The target was the HTH-type transcriptional regulator SarZ from Ligilactobacillus.

Target sequence: MLEHKPNKLENELCFAVYTAQKFYNRFYTESLKEFKLTYPQYITLLVLWEEQRPMMIKELGERLGLDTGTLTPLLKRMEKNGWVTRERTGEDGRKVFVSLTDYSVKMEAEIKSHVQDCFENVDMTQAEYKKNVELVKEIGDKIYDNNRELEERQRRRLRS

Starting minibinder sequence: MKFSEDMSIEDKAMMLYPLYKKNDGNIEALLADYDRLSGGDSEEDREYILDLAMDYYPMYKDFF

Predicted complex (target, then binder):
Amino acid sequence: MLEHKPNKLENELCFAVYTAQKFYNRFYTESLKEFKLTYPQYITLLVLWEEQRPMMIKELGERLGLDTGTLTPLLKRMEKNGWVTRERTGEDGRKVFVSLTDYSVKMEAEIKSHVQDCFENVDMTQAEYKKNVELVKEIGDKIYDNNRELEERQRRRLRS
Amino acid sequence: MKFSEDMSIEDKAMMLYPLYKKNDGNIEALLADYDRLSGGDSEEDREYILDLAMDYYPMYKDFF
């Protein structure tokens, strides 16, 4: 069991994660400004470019860690700006599919090339990059699991 | 509180985000808050700052 007694902020995992996220947000804001894309819009495009098919909003939300109610306003703005289309299908109309526009397909190479150029001075090998991704995912998974235990404990307490 | 001259685009959006959340995603309120924080002076990146604030709200609404 981890004993948590912080005495130096720079030695704390929470602060390292906070700082890294802050700098990533700034990086993507500046690198994507040319395309008028926000980071949430960009990762949405990354999923759609990867899958190369229409995706249900629920399916897309699962990949992004966002529920449908959170994702819908984001997608509406992306549709307004010509990045995606949304199409309601199915007998009861409950399925909404998101597809890339011809514009967003055309722009994939240019956007990815620009972001890569902005990233060129990051001093990290491919091996280091892969290792760091796995490390950060493990940290996130452990905190996620702990949060669910805390939420379950609180729900039981409120019922009693 | 007002935008300062050394704030980045991202800093301004993150200042707006909690206000947007407090107002349940009300766009008219967001525009009013921008005008108040900017001192009524619009800037070249106004629309992008507003887009950032709106997009970060759904991504991070449970964490701030």

All structures and binding outcomes were computed predictions, not measurements.

The first trial swapped binder leucine 52 to isoleucine, and predicted affinity was about unchanged. Either side chain rested against target Thr38 from helix 3, while binder Asp45 traded its salt bridge with target Lys33 for one with Lys36. The starting design remained the reference.

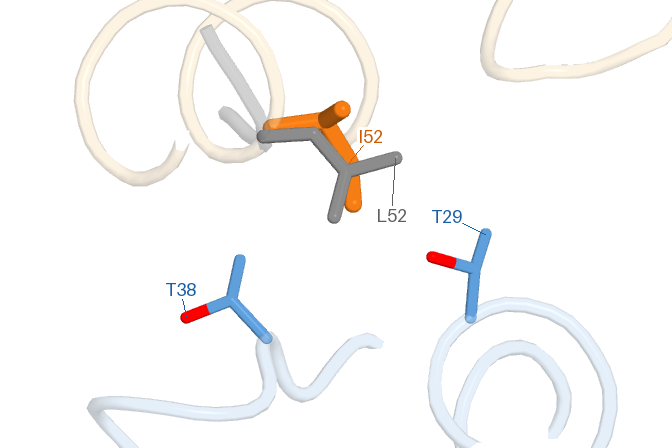
Leucine 52 to isoleucine, with the old side chain gray, the new one orange, and target Thr29 and Thr38 blue. Dashes in these pictures mark polar contacts in a single prediction; the text goes by what most predictions agree on, which may be fewer bonds.

Per the model, swapping aspartate 51 to isoleucine and aspartate 55 to leucine probably impaired recognition of the target. On helix 3, binder Asp55 had hydrogen-bonded to target Thr38 and Gln41 and formed a salt bridge with Arg77, whereas binder Asp51 was peripheral. Leucine cannot make those polar bonds, a plausible cause, although the variant could not be placed reliably.

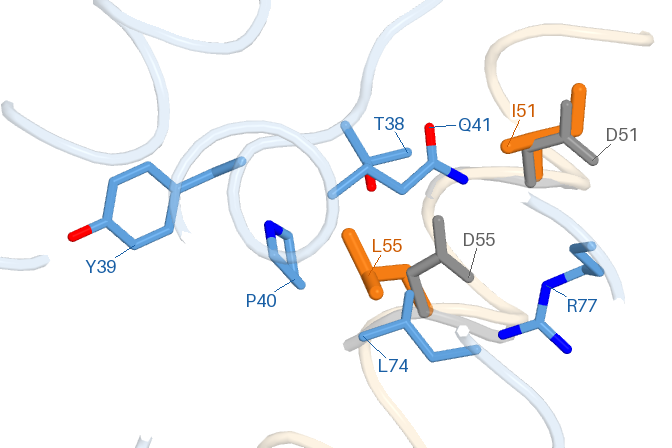
Aspartate 51 to isoleucine and aspartate 55 to leucine, with target Thr38, Gln41 and Arg77.

The variant with glutamate 10 to aspartate and methionine 59 to leucine was predicted to bind more strongly. The binder's shorter Asp10, on helix 1, gained a salt bridge with target Arg26, which also hydrogen-bonded to binder Ser8. Binder Leu59 kept nonpolar contact with target Tyr39 and Pro40. Both swaps entered the reference.

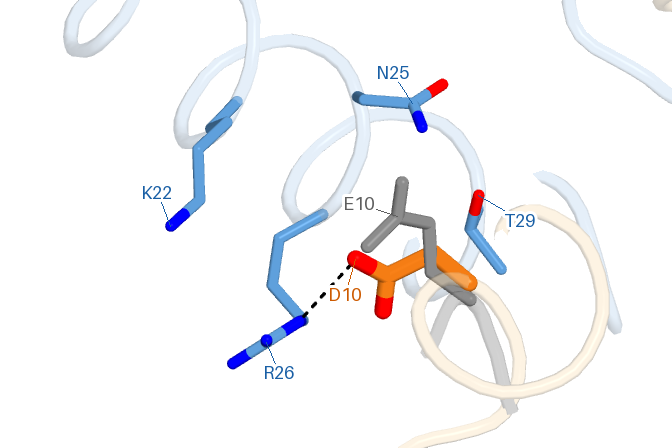
Glutamate 10 to aspartate, with target Arg26 and Thr29.

Binding was next assessed for aspartate 10 to glutamate with leucine 59 to phenylalanine; the modelled variant bound far less strongly than the reference. Both new bonds to target Arg26 disappeared. Binder Phe59 additionally reached target Ile43 and Leu66, so broader contact did not ensure a better design.

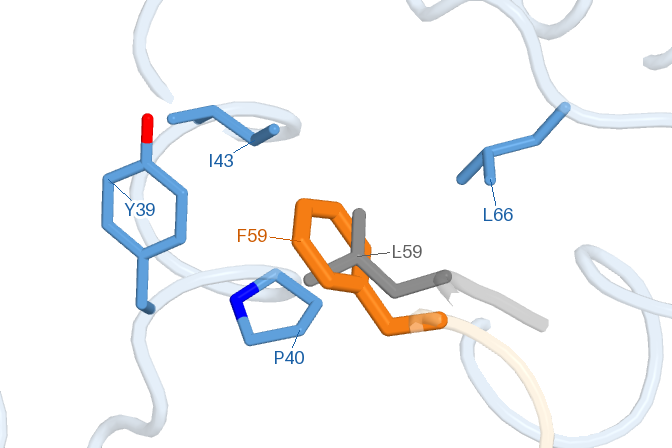
Leucine 59 to phenylalanine, with target Tyr39, Pro40, Ile43 and Leu66.

The effect of swapping aspartate 45 to glycine was to weaken the predicted interaction. Helix 3 lost its salt bridge to target Lys33, and binder Asp10 lost its own to target Arg26. Glycine offers nothing to pair with a lysine and may also have loosened the helix.

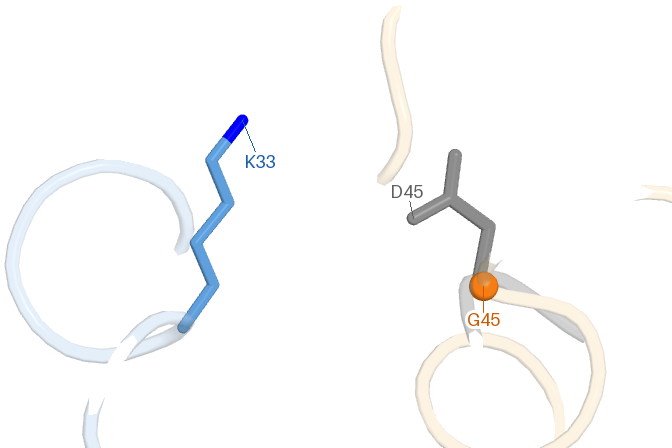
Aspartate 45 to glycine, with target Lys33.

Once aspartate 51 to glycine and aspartate 55 to serine were in the sequence, computed affinity was much lower. No dependable binding arrangement emerged. Serine is polar but short and uncharged, so it probably could not replace the carboxylate between target Thr38, Gln41 and Arg77, though the glycine may have contributed.

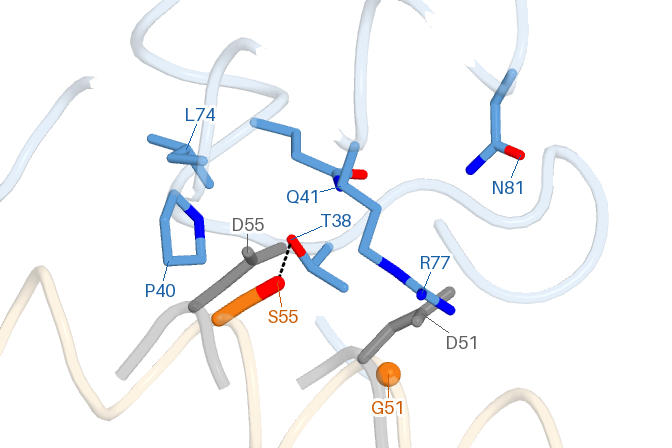
Aspartate 51 to glycine and aspartate 55 to serine, with target Thr38, Gln41 and Arg77.

According to the model, tyrosine 56 to glutamate with lysine 61 to arginine probably impaired recognition. Binder Tyr56 had hydrogen-bonded to target Asn25 and lain against it, whereas glutamate only grazed it. Just beyond helix 3, the arginine did not keep the lysine's contact with target Thr70. Either loss could have mattered.

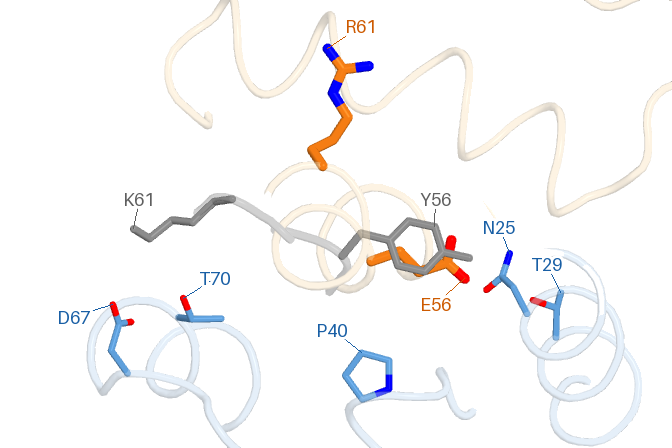
Tyrosine 56 to glutamate and lysine 61 to arginine, with target Asn25 and Thr70.

The next trial combined tyrosine 48 to histidine, methionine 54 to tyrosine, aspartate 55 to glutamate and leucine 59 to alanine. All told, the variant was predicted to bind far more weakly. The original helix 3 residues had engaged the target backbone at Thr29 and Leu37, along with Thr38 through Gln41 and Arg77. The variant's placement was uncertain, and no single swap could be blamed.

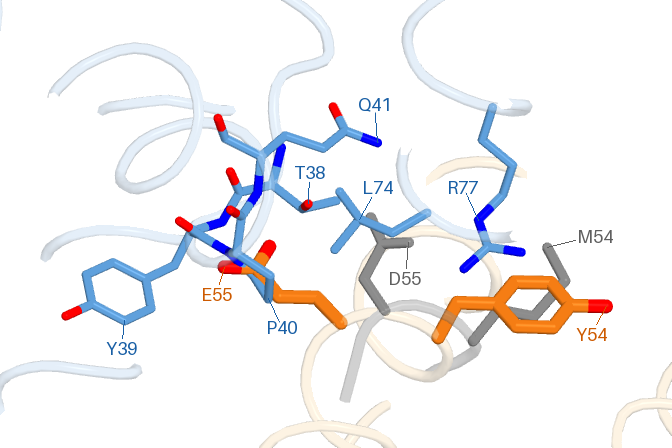
Methionine 54 to tyrosine and aspartate 55 to glutamate, with target Thr38, Gln41 and Arg77.

When leucine 31 to isoleucine and proline 58 to valine were assessed together, modelled binding was stronger than the reference's. Binder Val58 kept the proline's contact with target Thr70 and added Leu74; removing proline may also have regularized helix 3. Binder position 31, on helix 2, made no lasting target contact either way. Both swaps were carried forward, despite the loss of binder Asp10's salt bridge.

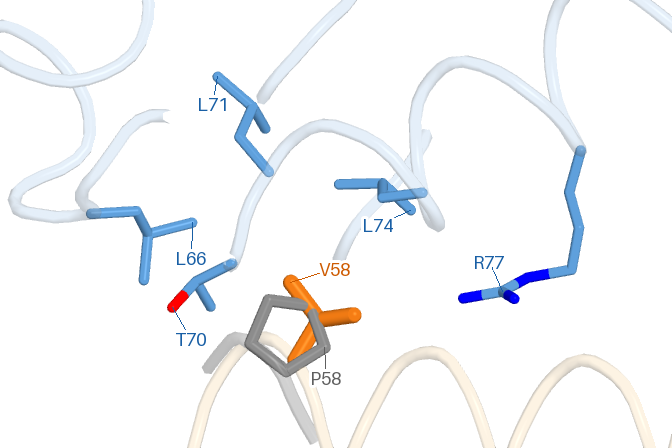
Proline 58 to valine, with target Thr70 and Leu74.

The joint effect of alanine 29 to lysine, aspartate 51 to methionine, leucine 52 to isoleucine and phenylalanine 63 to valine was to strengthen the predicted interaction. Binder Met51 settled against target Thr38, which the aspartate had only brushed, and binder Ile52 retained the leucine's contacts. Binder positions 29 and 63 stayed off the interface. New hydrogen bonds joined binder Tyr48 to the backbone of target Lys33, and binder Tyr56 to target Thr29. Nonpolar cover from the methionine may have helped, but all four swaps entered the reference together.

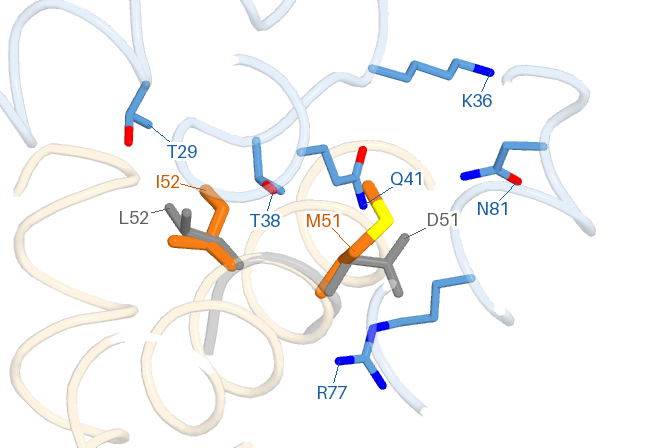
Aspartate 51 to methionine and leucine 52 to isoleucine, with target Thr29 and Thr38.

With aspartate 45 to glutamate and lysine 61 to leucine in place, expected affinity was much lower. Despite keeping its charge, binder Glu45 lost the salt bridge to target Lys33, suggesting that length mattered too. Binder Leu61 scarcely reached target Thr70.

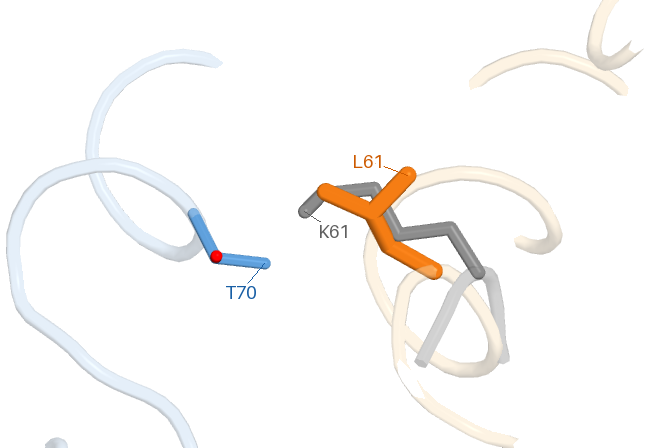
Lysine 61 to leucine, with target Thr70.

Per the model, aspartate 55 to glutamate with lysine 61 to arginine probably impaired recognition severely. Binder Glu55 still bonded to target Gln41 and Arg77 but lost the hydrogen bond to Thr38, and neighboring binder Ile52 and Tyr56 lost contacts. The longer acid may have disturbed a close fit, although binder Arg61, now hydrogen-bonded to target Thr70, could not be ruled out as a cause.

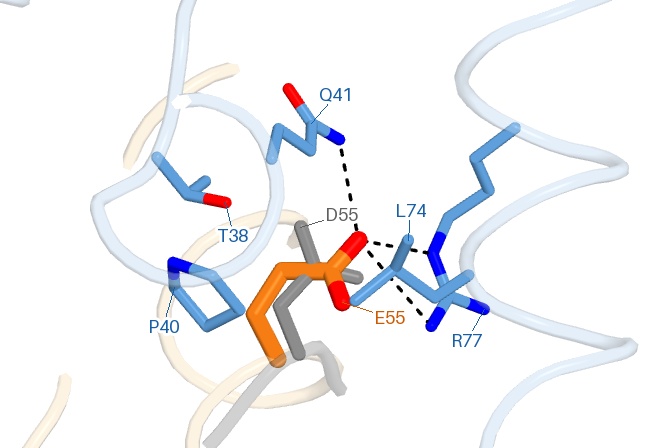
Aspartate 55 to glutamate, with target Thr38, Gln41 and Arg77.

Overall, the variant with serine 8 to threonine, asparagine 26 to aspartate, methionine 51 to aspartate and methionine 54 to glutamine was predicted to bind more weakly. Binder Gln54 hydrogen-bonded to target Arg77, but binder Asp51 gave up close contact with target Thr38. The two loop swaps changed little in their own contacts. This was consistent with a role for binder Met51, without isolating it.

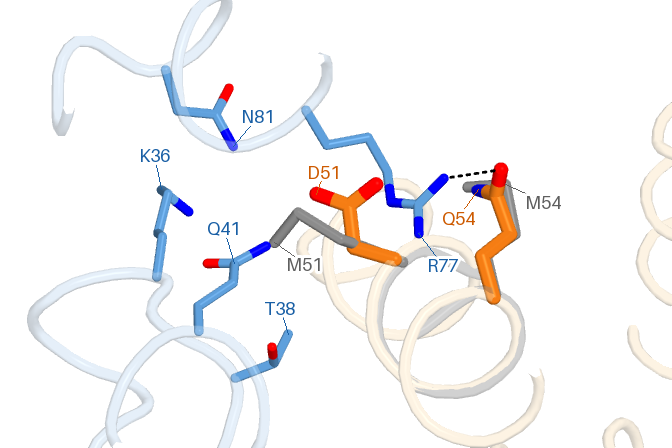
Methionine 51 to aspartate and methionine 54 to glutamine, with target Thr38 and Arg77.

Binding was then assessed for isoleucine 9 to glutamine with aspartate 45 to glutamine, and was computed to be weaker than the reference's. Binder Gln9 only skimmed target Thr29 and Lys33, where isoleucine had sat snugly, and the binder's neutral Gln45 could not form the salt bridge. Both swaps thus loosened contact with the same target lysine.

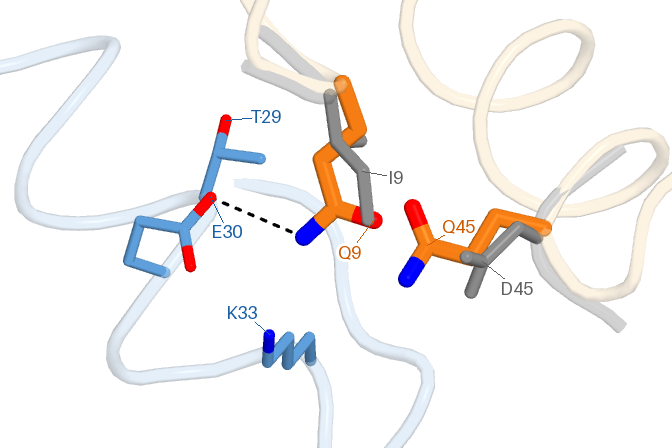
Isoleucine 9 to glutamine and aspartate 45 to glutamine, with target Thr29 and Lys33.

The effect of proline 18 to glycine was to strengthen the predicted interaction. Neither residue made steady contact with the target, and binder Lys61 lost its contact with target Thr70, so the contacts did not explain the gain. Relief of proline-induced strain in helix 1 was one possibility. The swap was kept.

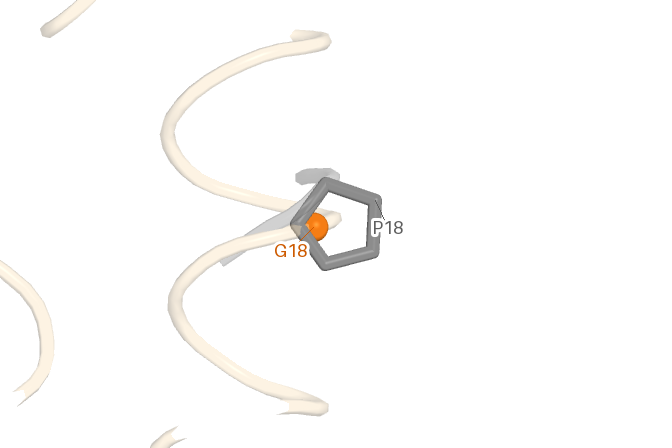
Proline 18 to glycine, with no target residue near enough to draw.

Once tyrosine 60 to histidine was in the sequence, predicted affinity was lower. At the end of helix 3, binder Tyr60 had hydrogen-bonded to target Gln21 and Asn25. Histidine held neither, probably because it lacked the reach of the tyrosine hydroxyl.

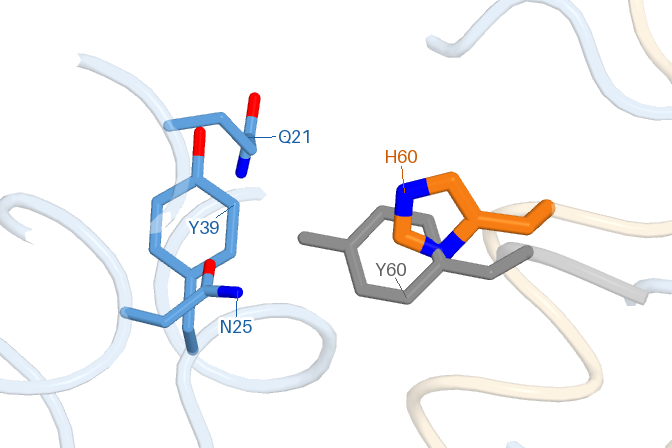
Tyrosine 60 to histidine, with target Gln21, Asn25 and Tyr39.

The best design carried Asp10, Gly18, Lys29, Ile31, Met51, Ile52, Val58, Leu59 and Val63. It had a confidently modelled interface and was predicted to bind far better than the start.

Final sequence: MKFSEDMSIDDKAMMLYGLYKKNDGNIEKLIADYDRLSGGDSEEDREYILMIAMDYYVLYKDVF

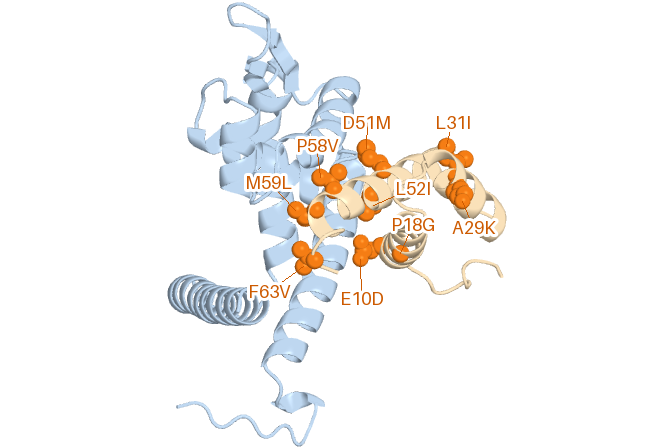
The final complex, with the target pale blue, the binder pale orange and side chains that differ from the start as orange spheres.

The predictions favored an interface carried mainly by binder helix 3, with short acids at two positions: Asp55 against target Thr38, Gln41 and Arg77, and Asp45 against target Lys33. Binder tyrosines supplied hydrogen bonds, from position 48 to the target backbone, from 56 to target Thr29, and from 60 to target Gln21 and Asn25. The favored designs set nonpolar side chains at binder positions 51 and 52 over target Thr38, at 58 by target Thr70 and Leu74, and at 59 on target Tyr39 and Pro40. On helix 1, binder Ile9 met target Thr29 and Lys33, while binder Asp10 and Asp11 faced target Arg26.

The predictions disfavored glycine at binder position 45 and histidine at 60. On evidence from combined swaps only, they also argued against lengthening either key aspartate, neutralizing Asp55, or placing glutamine at 9, glutamate at 56 or phenylalanine at 59. Both trials that removed a helical proline improved predicted binding, suggesting that the binder's helices deserved attention even away from the interface.